The target is a Staphylococcus protein of the DUF1024 family. The site considered here is a helical surface that mixes hydrophobic and polar side chains.

The target sequence, which may be one domain of the protein: MAYEYEHEHRNMKAGVYSGLATNESVEEIKEVYRKAKAFDEVKQYALSKNKDFEDRKDTARSNKEFNYFNTLQIANRAIINKCKQLEDNQND

The starting binder, a nanobody of 116 residues: EVQLQASGGGLVQAGGSLRLSCAASRSLSSFVLLGWYRQAPGKQRELVASITSDGSLNYPDSVKGRFAISRDNAENTVYLQMNSLKPEDTAVYYCNTVTFNFRQFWGQGTQVTVSS

Co-folded model of the target and the binder:
């Protein structure tokens, strides 16, 4: 958080911005970082769930149990794919 | 709570076609996955089609090229178009959905019978 905030200040024009940020400007920057962190957390959660679903499929004791976790894994893969798509669009 | 109403089953000759419908009680945008399963008497339930919110389609080899899942967001309805039907496609067909908080919901089945 702190070094990222200083990095954003260094990218602003002239030293004027580093000493003159308003409370509204600071809150906007905090909100941007909060949303970025939330995205990373959602992505990591979905990646972790994909592994959990794979393990549950591999240890399934019935066809019903396998299909339950297989369906959830397919759904979860759509979330992972969307995250990757959004990251690729950001790099373009 | 999500309610799913499957319909469109019936008796059809081998080589024929049927279109199954599944009406949802919520907007289809509420779901990350829309799918169809089937279960023949004495057999395990199996996935036959899914469509996810990213547009990905999933079919097992046994139906690929013959079945197509689609959706109509205005009617809150998902479809299964079944072509080139074979006697081994005889089963009860179930629609299901997964919400974005990963709750699964199932419709009642609709019987499809394919005569030789």
């Amino acid at each position: 958080m702190a070094y990222e905030y200083e990095h954003e200040h260094r990218n602003m024009k002239a030293g004027v911005y580093s000493g003159l940020a308003t409370n509204e400007s600071v809150e906007e920057i905090k909100e941007v970082y909060r949303k970025a962190k939330a995205f990373d957390e959602v992505k990591q959660y979905a990646l972790s769930k994909n592994k959990d679903f794979e393990d549950r499929k591999d240890t399934a004791r019935s066809n019903k149990e396998f299909n339950y976790f297989n369906t959830l894994q397919i759904a979860n893969r759509a979330i992972i794919n969307k995250c990757k798509q959004l990251e690729d669009n950001q790099n373009d | 709570e999500v309610q799913l109403q499957a319909s469109g089953g019936g008796l059809v000759q081998a080589g024929g076609s049927l279109r199954l419908s599944c009406a949802a009680s919520r907007s289809l945008s509420s779901f990350v996955l829309l799918g169809w399963y089937r279960q023949a008497p004495g057999k395990q339930r199996e996935l036959v089609a899914s469509i996810t919110s990213d547009g990905s389609l999933n079919y097992p080899d046994s139906v690929k090229g013959r079945f197509a899942i689609s959706r109509d967001n205005a009617e809150n309805t998902v479809y299964l178009q079944m072509n080139s039907l074979k006697p081994e496609d005889t089963a009860v067909y179930y629609c299901n959905t997964v919400t974005f908080n990963f709750r699964q919901f199932w419709g009642q089945g609709t019987q499809v019978t394919v005569s030789s």

Residues are numbered sequentially along each chain, not by an antibody scheme. All structures and binding changes described here are computed predictions, not laboratory observations. Each step makes one edit to the template, meaning the best design so far.

## Step 1: Ser50 in CDR2

Engineered into the starting design, serine 50 to threonine is predicted to tighten binding. The starting binder cannot be placed reliably on the target, so there are no earlier contacts to compare. Threonine adds a methyl group but only grazes the target's Ile74, too little to explain the gain. This variant becomes the template.

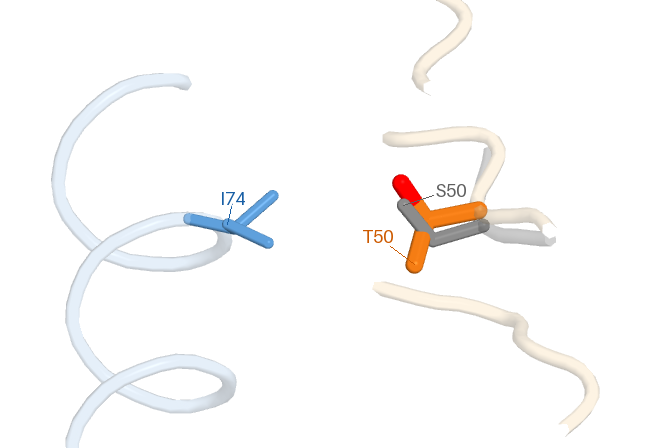
Serine 50 to threonine, with the old side chain in gray, the new one in orange and the target's Ile74 in blue. Only one of the repeated predictions is pictured each time, with dashes for its possible hydrogen bonds; the text follows the consensus of the predictions, so the two can differ.

## Step 2: Gln104 in CDR3

After glutamine 104 to methionine, the binder is expected to hold the target more tightly than the template does. Glutamine lies against the target's Tyr68, Thr71 and Leu72 and hydrogen-bonds to the Tyr68 backbone. Methionine gives up that bond but keeps the same neighbors, suggesting that this patch prefers a flexible, nonpolar partner. The edit is carried forward.

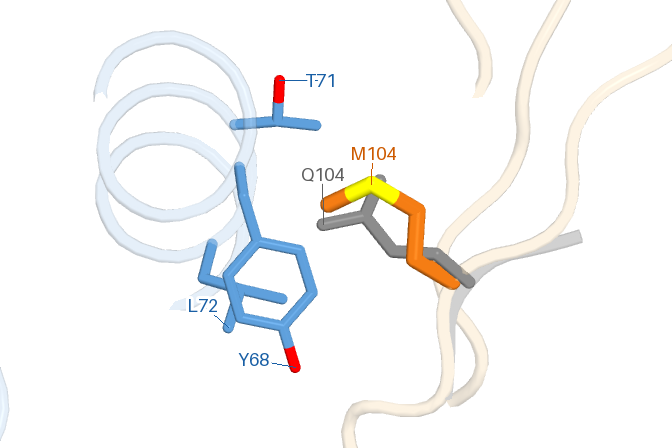
Glutamine 104 to methionine, beside the target's Tyr68, Thr71 and Leu72.

## Step 3: Leu33 in CDR1

Leucine 33 to valine likely disfavors complex formation, according to the prediction. Leucine spans the target's Thr71, Ile74 and Ala75. The shorter valine misses Thr71, and the binder's Thr52 also loses contact with Ile74, so reduced packing is a plausible cause. The template keeps leucine.

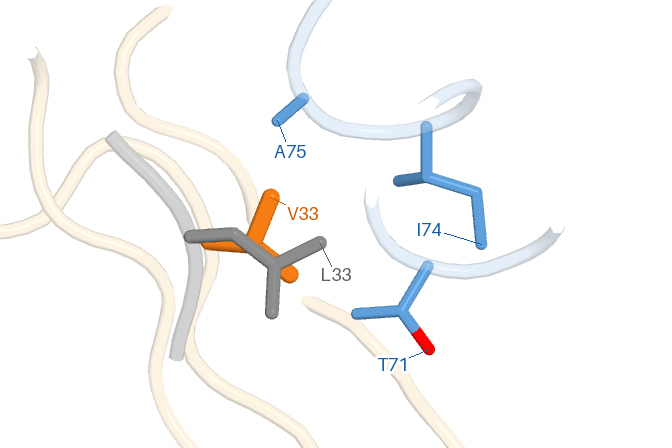
Leucine 33 to valine, beside the target's Thr71, Ile74 and Ala75.

## Step 4: Phe102 in CDR3

Where phenylalanine 102 is changed to valine, predicted affinity falls sharply. The ring contacts the target's Phe53, Leu72, Ala75, Asn76 and Ile79, whereas the valine variant has no dependable bound arrangement. A small branched side chain probably cannot cover this broad, mostly hydrophobic patch. The edit is dropped.

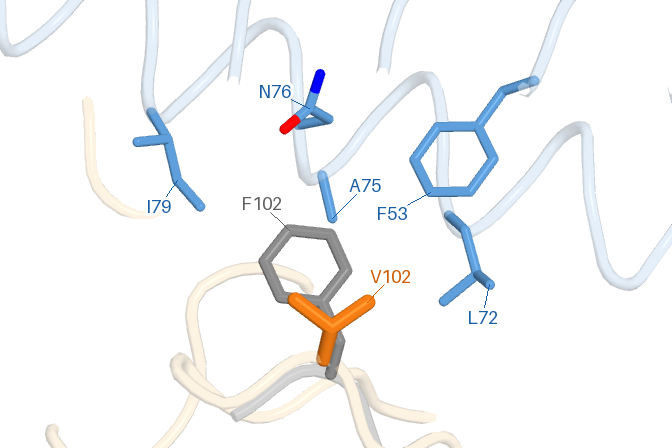
Phenylalanine 102 to valine, with the target's Phe53, Leu72, Ala75, Asn76 and Ile79.

## Step 5: Leu33 in CDR1

What leucine 33 to tyrosine does to modelled binding is improve it. Tyrosine meets the same target residues as leucine: Thr71, Ile74 and Ala75. Elsewhere, the binder's Tyr37 gains a hydrogen bond to the backbone of the target's Asn67, while the binder's Thr52 leaves Ile74. The broader ring may fit the helix better, and the new bond may also contribute. Tyr33 joins Thr50 and Met104 in the template.

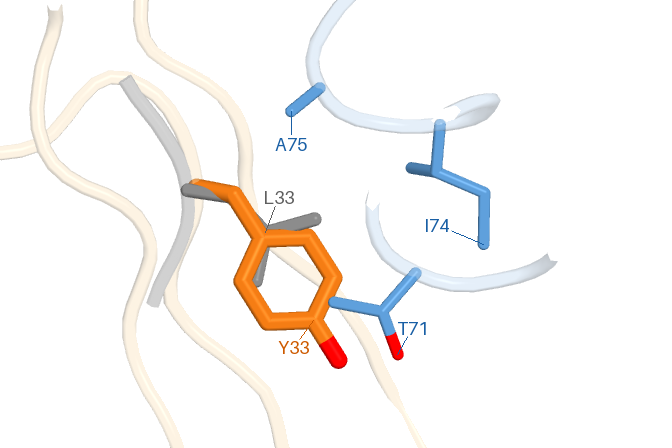
Leucine 33 to tyrosine, beside the target's Thr71, Ile74 and Ala75.

## Step 6: Thr50 in CDR2

Introduced into the template, threonine 50 to serine is predicted to preserve binding. Threonine now rests against the target's Ile74, which serine only brushes, but in the variant the binder's Thr52 regains contact with Ile74. That may compensate, and would help explain why a choice that matters in step 1 matters little in this background. With no clear gain, Thr50 stays.

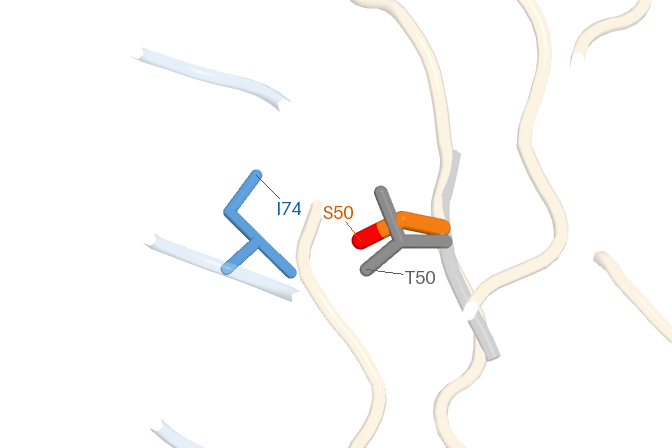
Threonine 50 to serine, beside the target's Ile74.

## Step 7: Val98 in CDR3

After valine 98 to tyrosine, the modelled binder grips the target far more loosely than the template does. Valine sits against the target's Leu72 and Ala75, but with tyrosine no reliable complex emerges. The space there may be too tight for a ring. Val98 is retained.

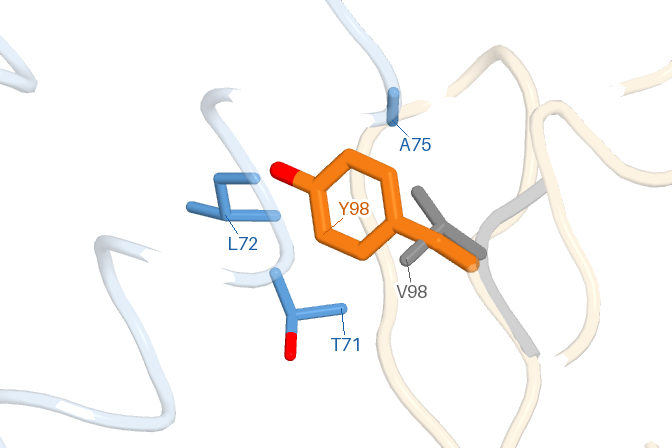
Valine 98 to tyrosine, laid onto the template's pose, with the target's Thr71, Leu72 and Ala75.

## Step 8: Tyr33 in CDR1

Tyrosine 33 to aspartate is expected to strongly disfavor complex formation. Tyrosine covers the target's Thr71, Ile74 and Ala75, while the variant's placement is uncertain. Aspartate is short and costly to strip of water, which probably makes it a poor partner for this largely nonpolar patch. Tyr33 stays.

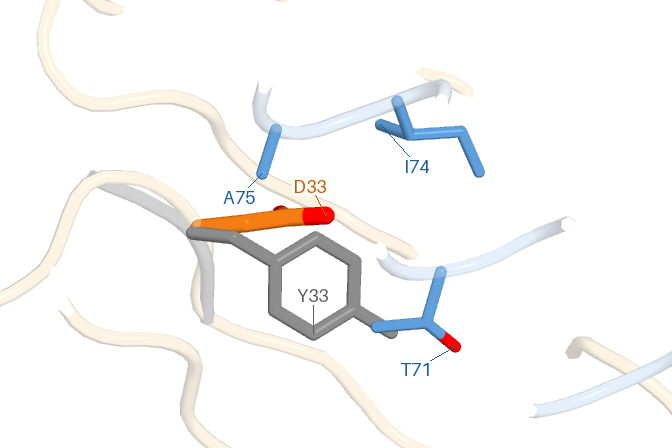
Tyrosine 33 to aspartate, laid onto the template's pose, with the target's Thr71, Ile74 and Ala75.

## Step 9: Val32 in CDR1

Where valine 32 is changed to proline, computed affinity drops steeply. Both residues contact the target's Ala75 and Ile79, so the differences lie elsewhere. The binder's Tyr37 loses its hydrogen bond to the target's Asn67, its Arg45 loses one to Asn63, and its Thr50 parts from Ile74, although its Phe102 gains contact with the target's Phe53. Proline restricts the backbone and may shift how the whole binder sits. The edit is dropped.

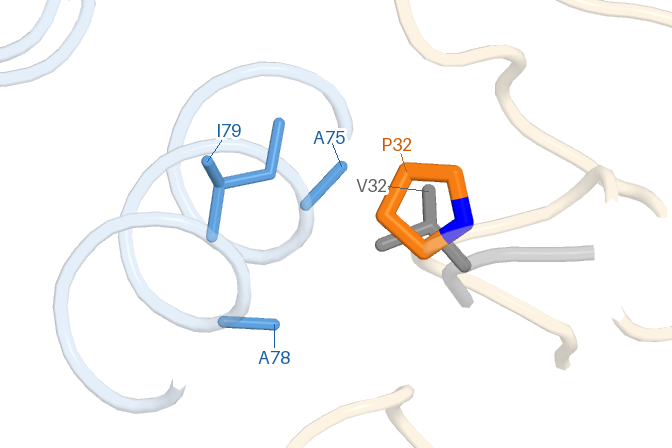
Valine 32 to proline, with the target's Ala75, Ala78 and Ile79.

## Step 10: Asp54 in CDR2

The predicted effect of aspartate 54 to serine is to reduce binding. Aspartate touches the target's Ala78 and Asn81 and forms a hydrogen bond with Asn81. Serine keeps only Ala78, its hydroxyl apparently falling short of Asn81. The template is unchanged.

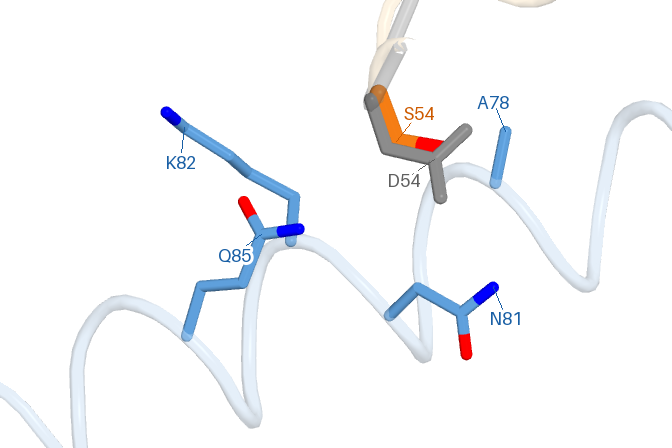
Aspartate 54 to serine, with the target's Ala78, Asn81, Lys82 and Gln85.

## Step 11: Val98 in CDR3

Built into the template, valine 98 to phenylalanine greatly loosens predicted binding. Valine's fit against the target's Leu72 and Ala75 gives way to a binder that cannot be positioned with confidence. Since phenylalanine lacks tyrosine's hydroxyl yet fares similarly, bulk seems a likelier problem than polarity. Val98 stays.

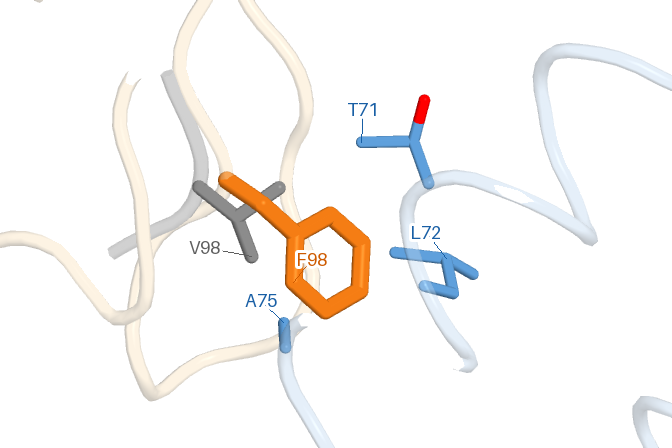
Valine 98 to phenylalanine, laid onto the template's pose, with the target's Thr71, Leu72 and Ala75.

## Step 12: Asp54 in CDR2

After aspartate 54 to asparagine, the binder is predicted to hold on more loosely than the template does. Though similar in size, asparagine only skims the target's Ala78, Asn81 and Lys82, and the hydrogen bond to Asn81 disappears. A charged carboxylate accepts hydrogen bonds more strongly than a neutral amide, which may account for the difference. The edit is not kept.

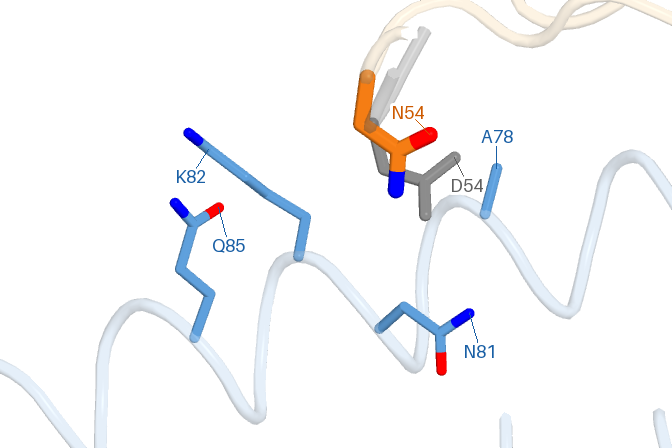
Aspartate 54 to asparagine, with the target's Ala78, Asn81, Lys82 and Gln85.

## Step 13: Asp54 in CDR2

Aspartate 54 to alanine is computed to heavily disfavor complex formation. Alanine still meets the target's Ala78 but has no polar group to offer Asn81, and the binder's Thr50 comes away from the target's Ile74. Together these losses probably weaken the hold of CDR2. Asp54 remains.

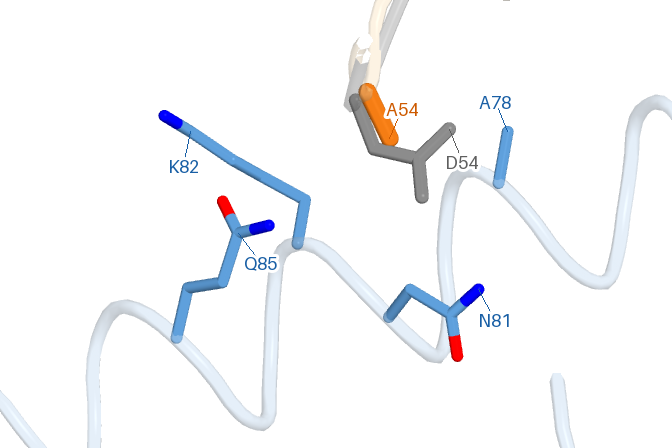
Aspartate 54 to alanine, with the target's Ala78, Asn81, Lys82 and Gln85.

## Step 14: Phe102 in CDR3

Where phenylalanine 102 is changed to leucine, expected affinity slips. In the current template the ring lies across the target's Leu72, Ala75, Asn76 and Ile79, whereas leucine contacts only the target's Phe53. The binder's Thr50 and Phe100 also lose the target's Ile74 and Ile79, respectively. As with valine, being hydrophobic seems insufficient without the ring's broad face. Phe102 stays.

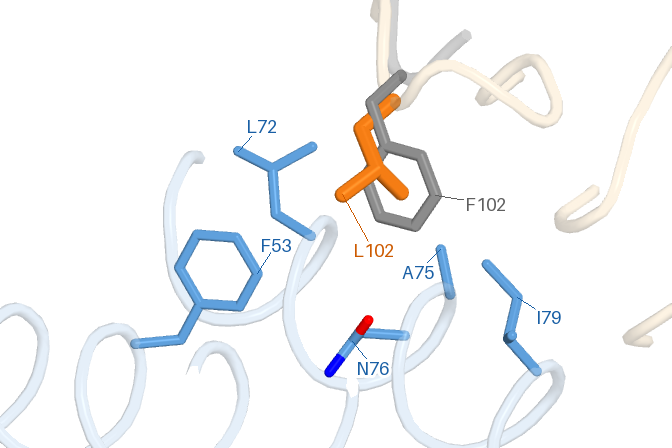
Phenylalanine 102 to leucine, with the target's Phe53, Leu72, Ala75, Asn76 and Ile79.

## Step 15: Val98 in CDR3

What valine 98 to methionine does to predicted binding is reduce it severely. Valine nestles against the target's Leu72 and Ala75, but the methionine variant yields no trustworthy placement. Even a flexible side chain appears too long for this space. The edit is dropped.

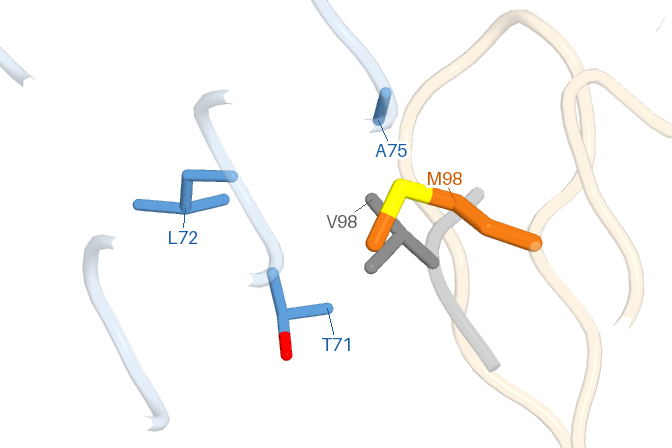
Valine 98 to methionine, with the target's Thr71, Leu72 and Ala75.

## Step 16: Asp54 in CDR2

Engineered into the template, aspartate 54 to threonine loosens modelled binding. Threonine trades the target's Ala78 and Asn81 for Lys82, and the binder's Thr50 loses the target's Ile74. As with serine, a hydroxyl does not reproduce the hydrogen bond to Asn81, a likely reason for the decline. The template keeps aspartate.

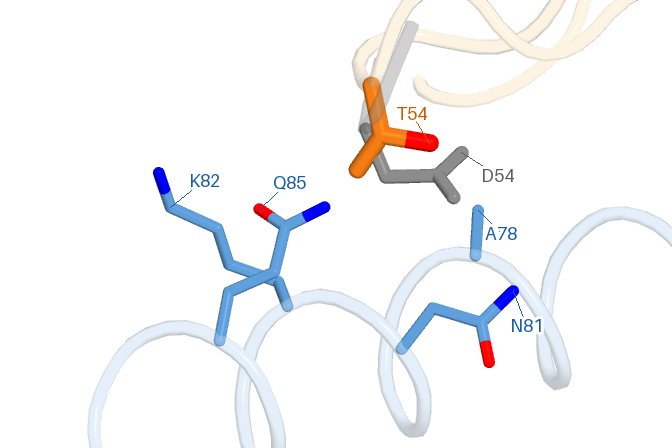
Aspartate 54 to threonine, with the target's Ala78, Asn81, Lys82 and Gln85.

## Step 17: Asp54 in CDR2

After aspartate 54 to valine, the binder's computed hold is looser than the template's. Valine leans on the target's Ala78 and Lys82, but its side chain cannot hydrogen-bond to Asn81, and the binder's Thr50 again leaves the target's Ile74. Nonpolar contact apparently does not repay these losses. The edit is not kept.

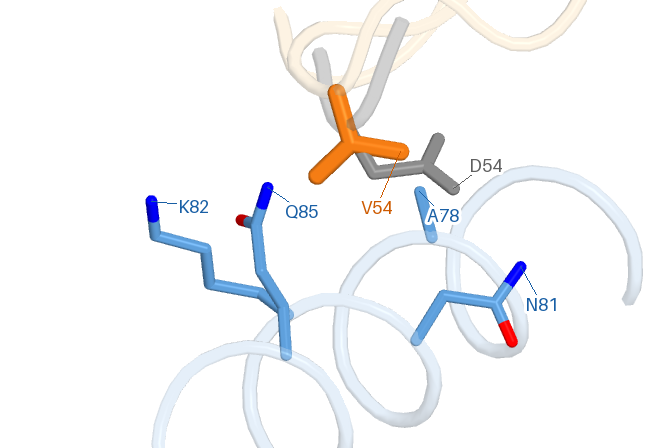
Aspartate 54 to valine, with the target's Ala78, Asn81, Lys82 and Gln85.

## Step 18: Asp54 in CDR2

Aspartate 54 to methionine is predicted to strongly disfavor complex formation. Methionine reaches the target's Ala78, Lys82 and Gln85, yet the bond to Asn81 is gone, as is the contact between the binder's Thr50 and the target's Ile74. A long, greasy chain may be ill suited to these mostly polar neighbors, though the contacts do not clearly explain why methionine and alanine cost more than valine. Asp54 stays.

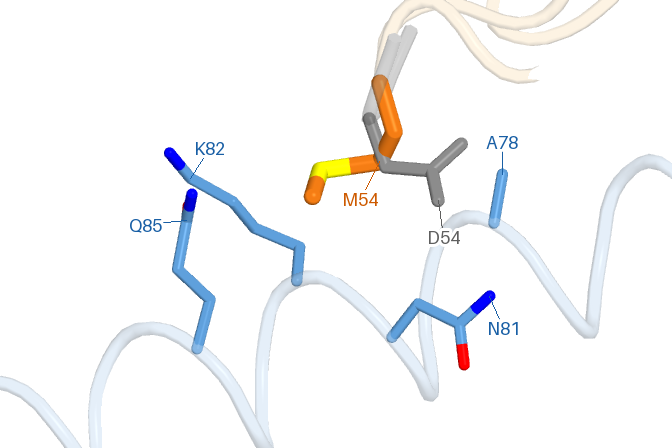
Aspartate 54 to methionine, with the target's Ala78, Asn81, Lys82 and Gln85.

## Step 19: Tyr33 in CDR1

Where tyrosine 33 is changed to glutamate, predicted affinity plunges. Without the ring over the target's Thr71, Ile74 and Ala75, the binder has no well-defined position. Glutamate is longer than aspartate yet fares similarly, suggesting that extra reach cannot make a negative charge suit this patch. The edit is dropped.

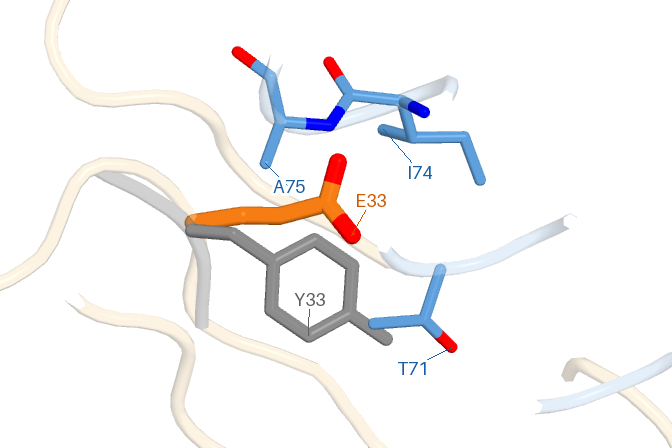
Tyrosine 33 to glutamate, laid onto the template's pose, with the target's Thr71, Ile74 and Ala75.

## The resulting design

The best design is the template established in step 5, combining serine 50 to threonine, glutamine 104 to methionine and leucine 33 to tyrosine. It is predicted to bind far better than the starting nanobody, with moderate confidence in the modelled interface.

Its sequence: EVQLQASGGGLVQAGGSLRLSCAASRSLSSFVYLGWYRQAPGKQRELVATITSDGSLNYPDSVKGRFAISRDNAENTVYLQMNSLKPEDTAVYYCNTVTFNFRMFWGQGTQVTVSS

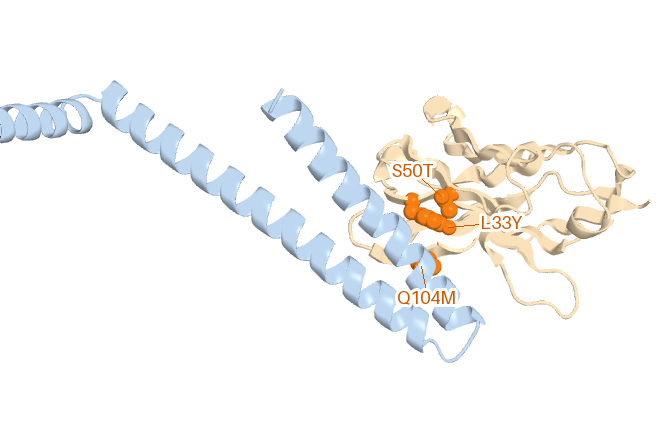
The whole final complex, with the target in pale blue, the binder in pale orange and the side chains that differ from the start as orange spheres.

## What this target wants from a binder

The predictions favor nonpolar and aromatic side chains of well-matched size along the target's helix from Tyr68 to Ile79. On the binder, that means tyrosine at 33 over the target's Thr71, Ile74 and Ala75, compact valine at 98 against Leu72 and Ala75, phenylalanine at 102 reaching from Leu72 to Ile79, and methionine rather than glutamine at 104 beside Tyr68. Position 50 accepts threonine or serine once the other edits are present.

Polar contacts flank this core. At one end, the binder's Asp54 hydrogen-bonds to the target's Asn81 and is favored over every replacement tried. At the other, the binder's framework residue Tyr37 hydrogen-bonds to the target's Asn67 and Thr71, and the backbone of its Arg45 to Asn63 and Asn67, though neither binder position is tested by an edit.

The predictions argue against proline at binder position 32, valine or an acidic residue at 33, larger side chains at 98, smaller aliphatic ones at 102, and giving up the hydrogen bond at 54 in exchange for nonpolar contact.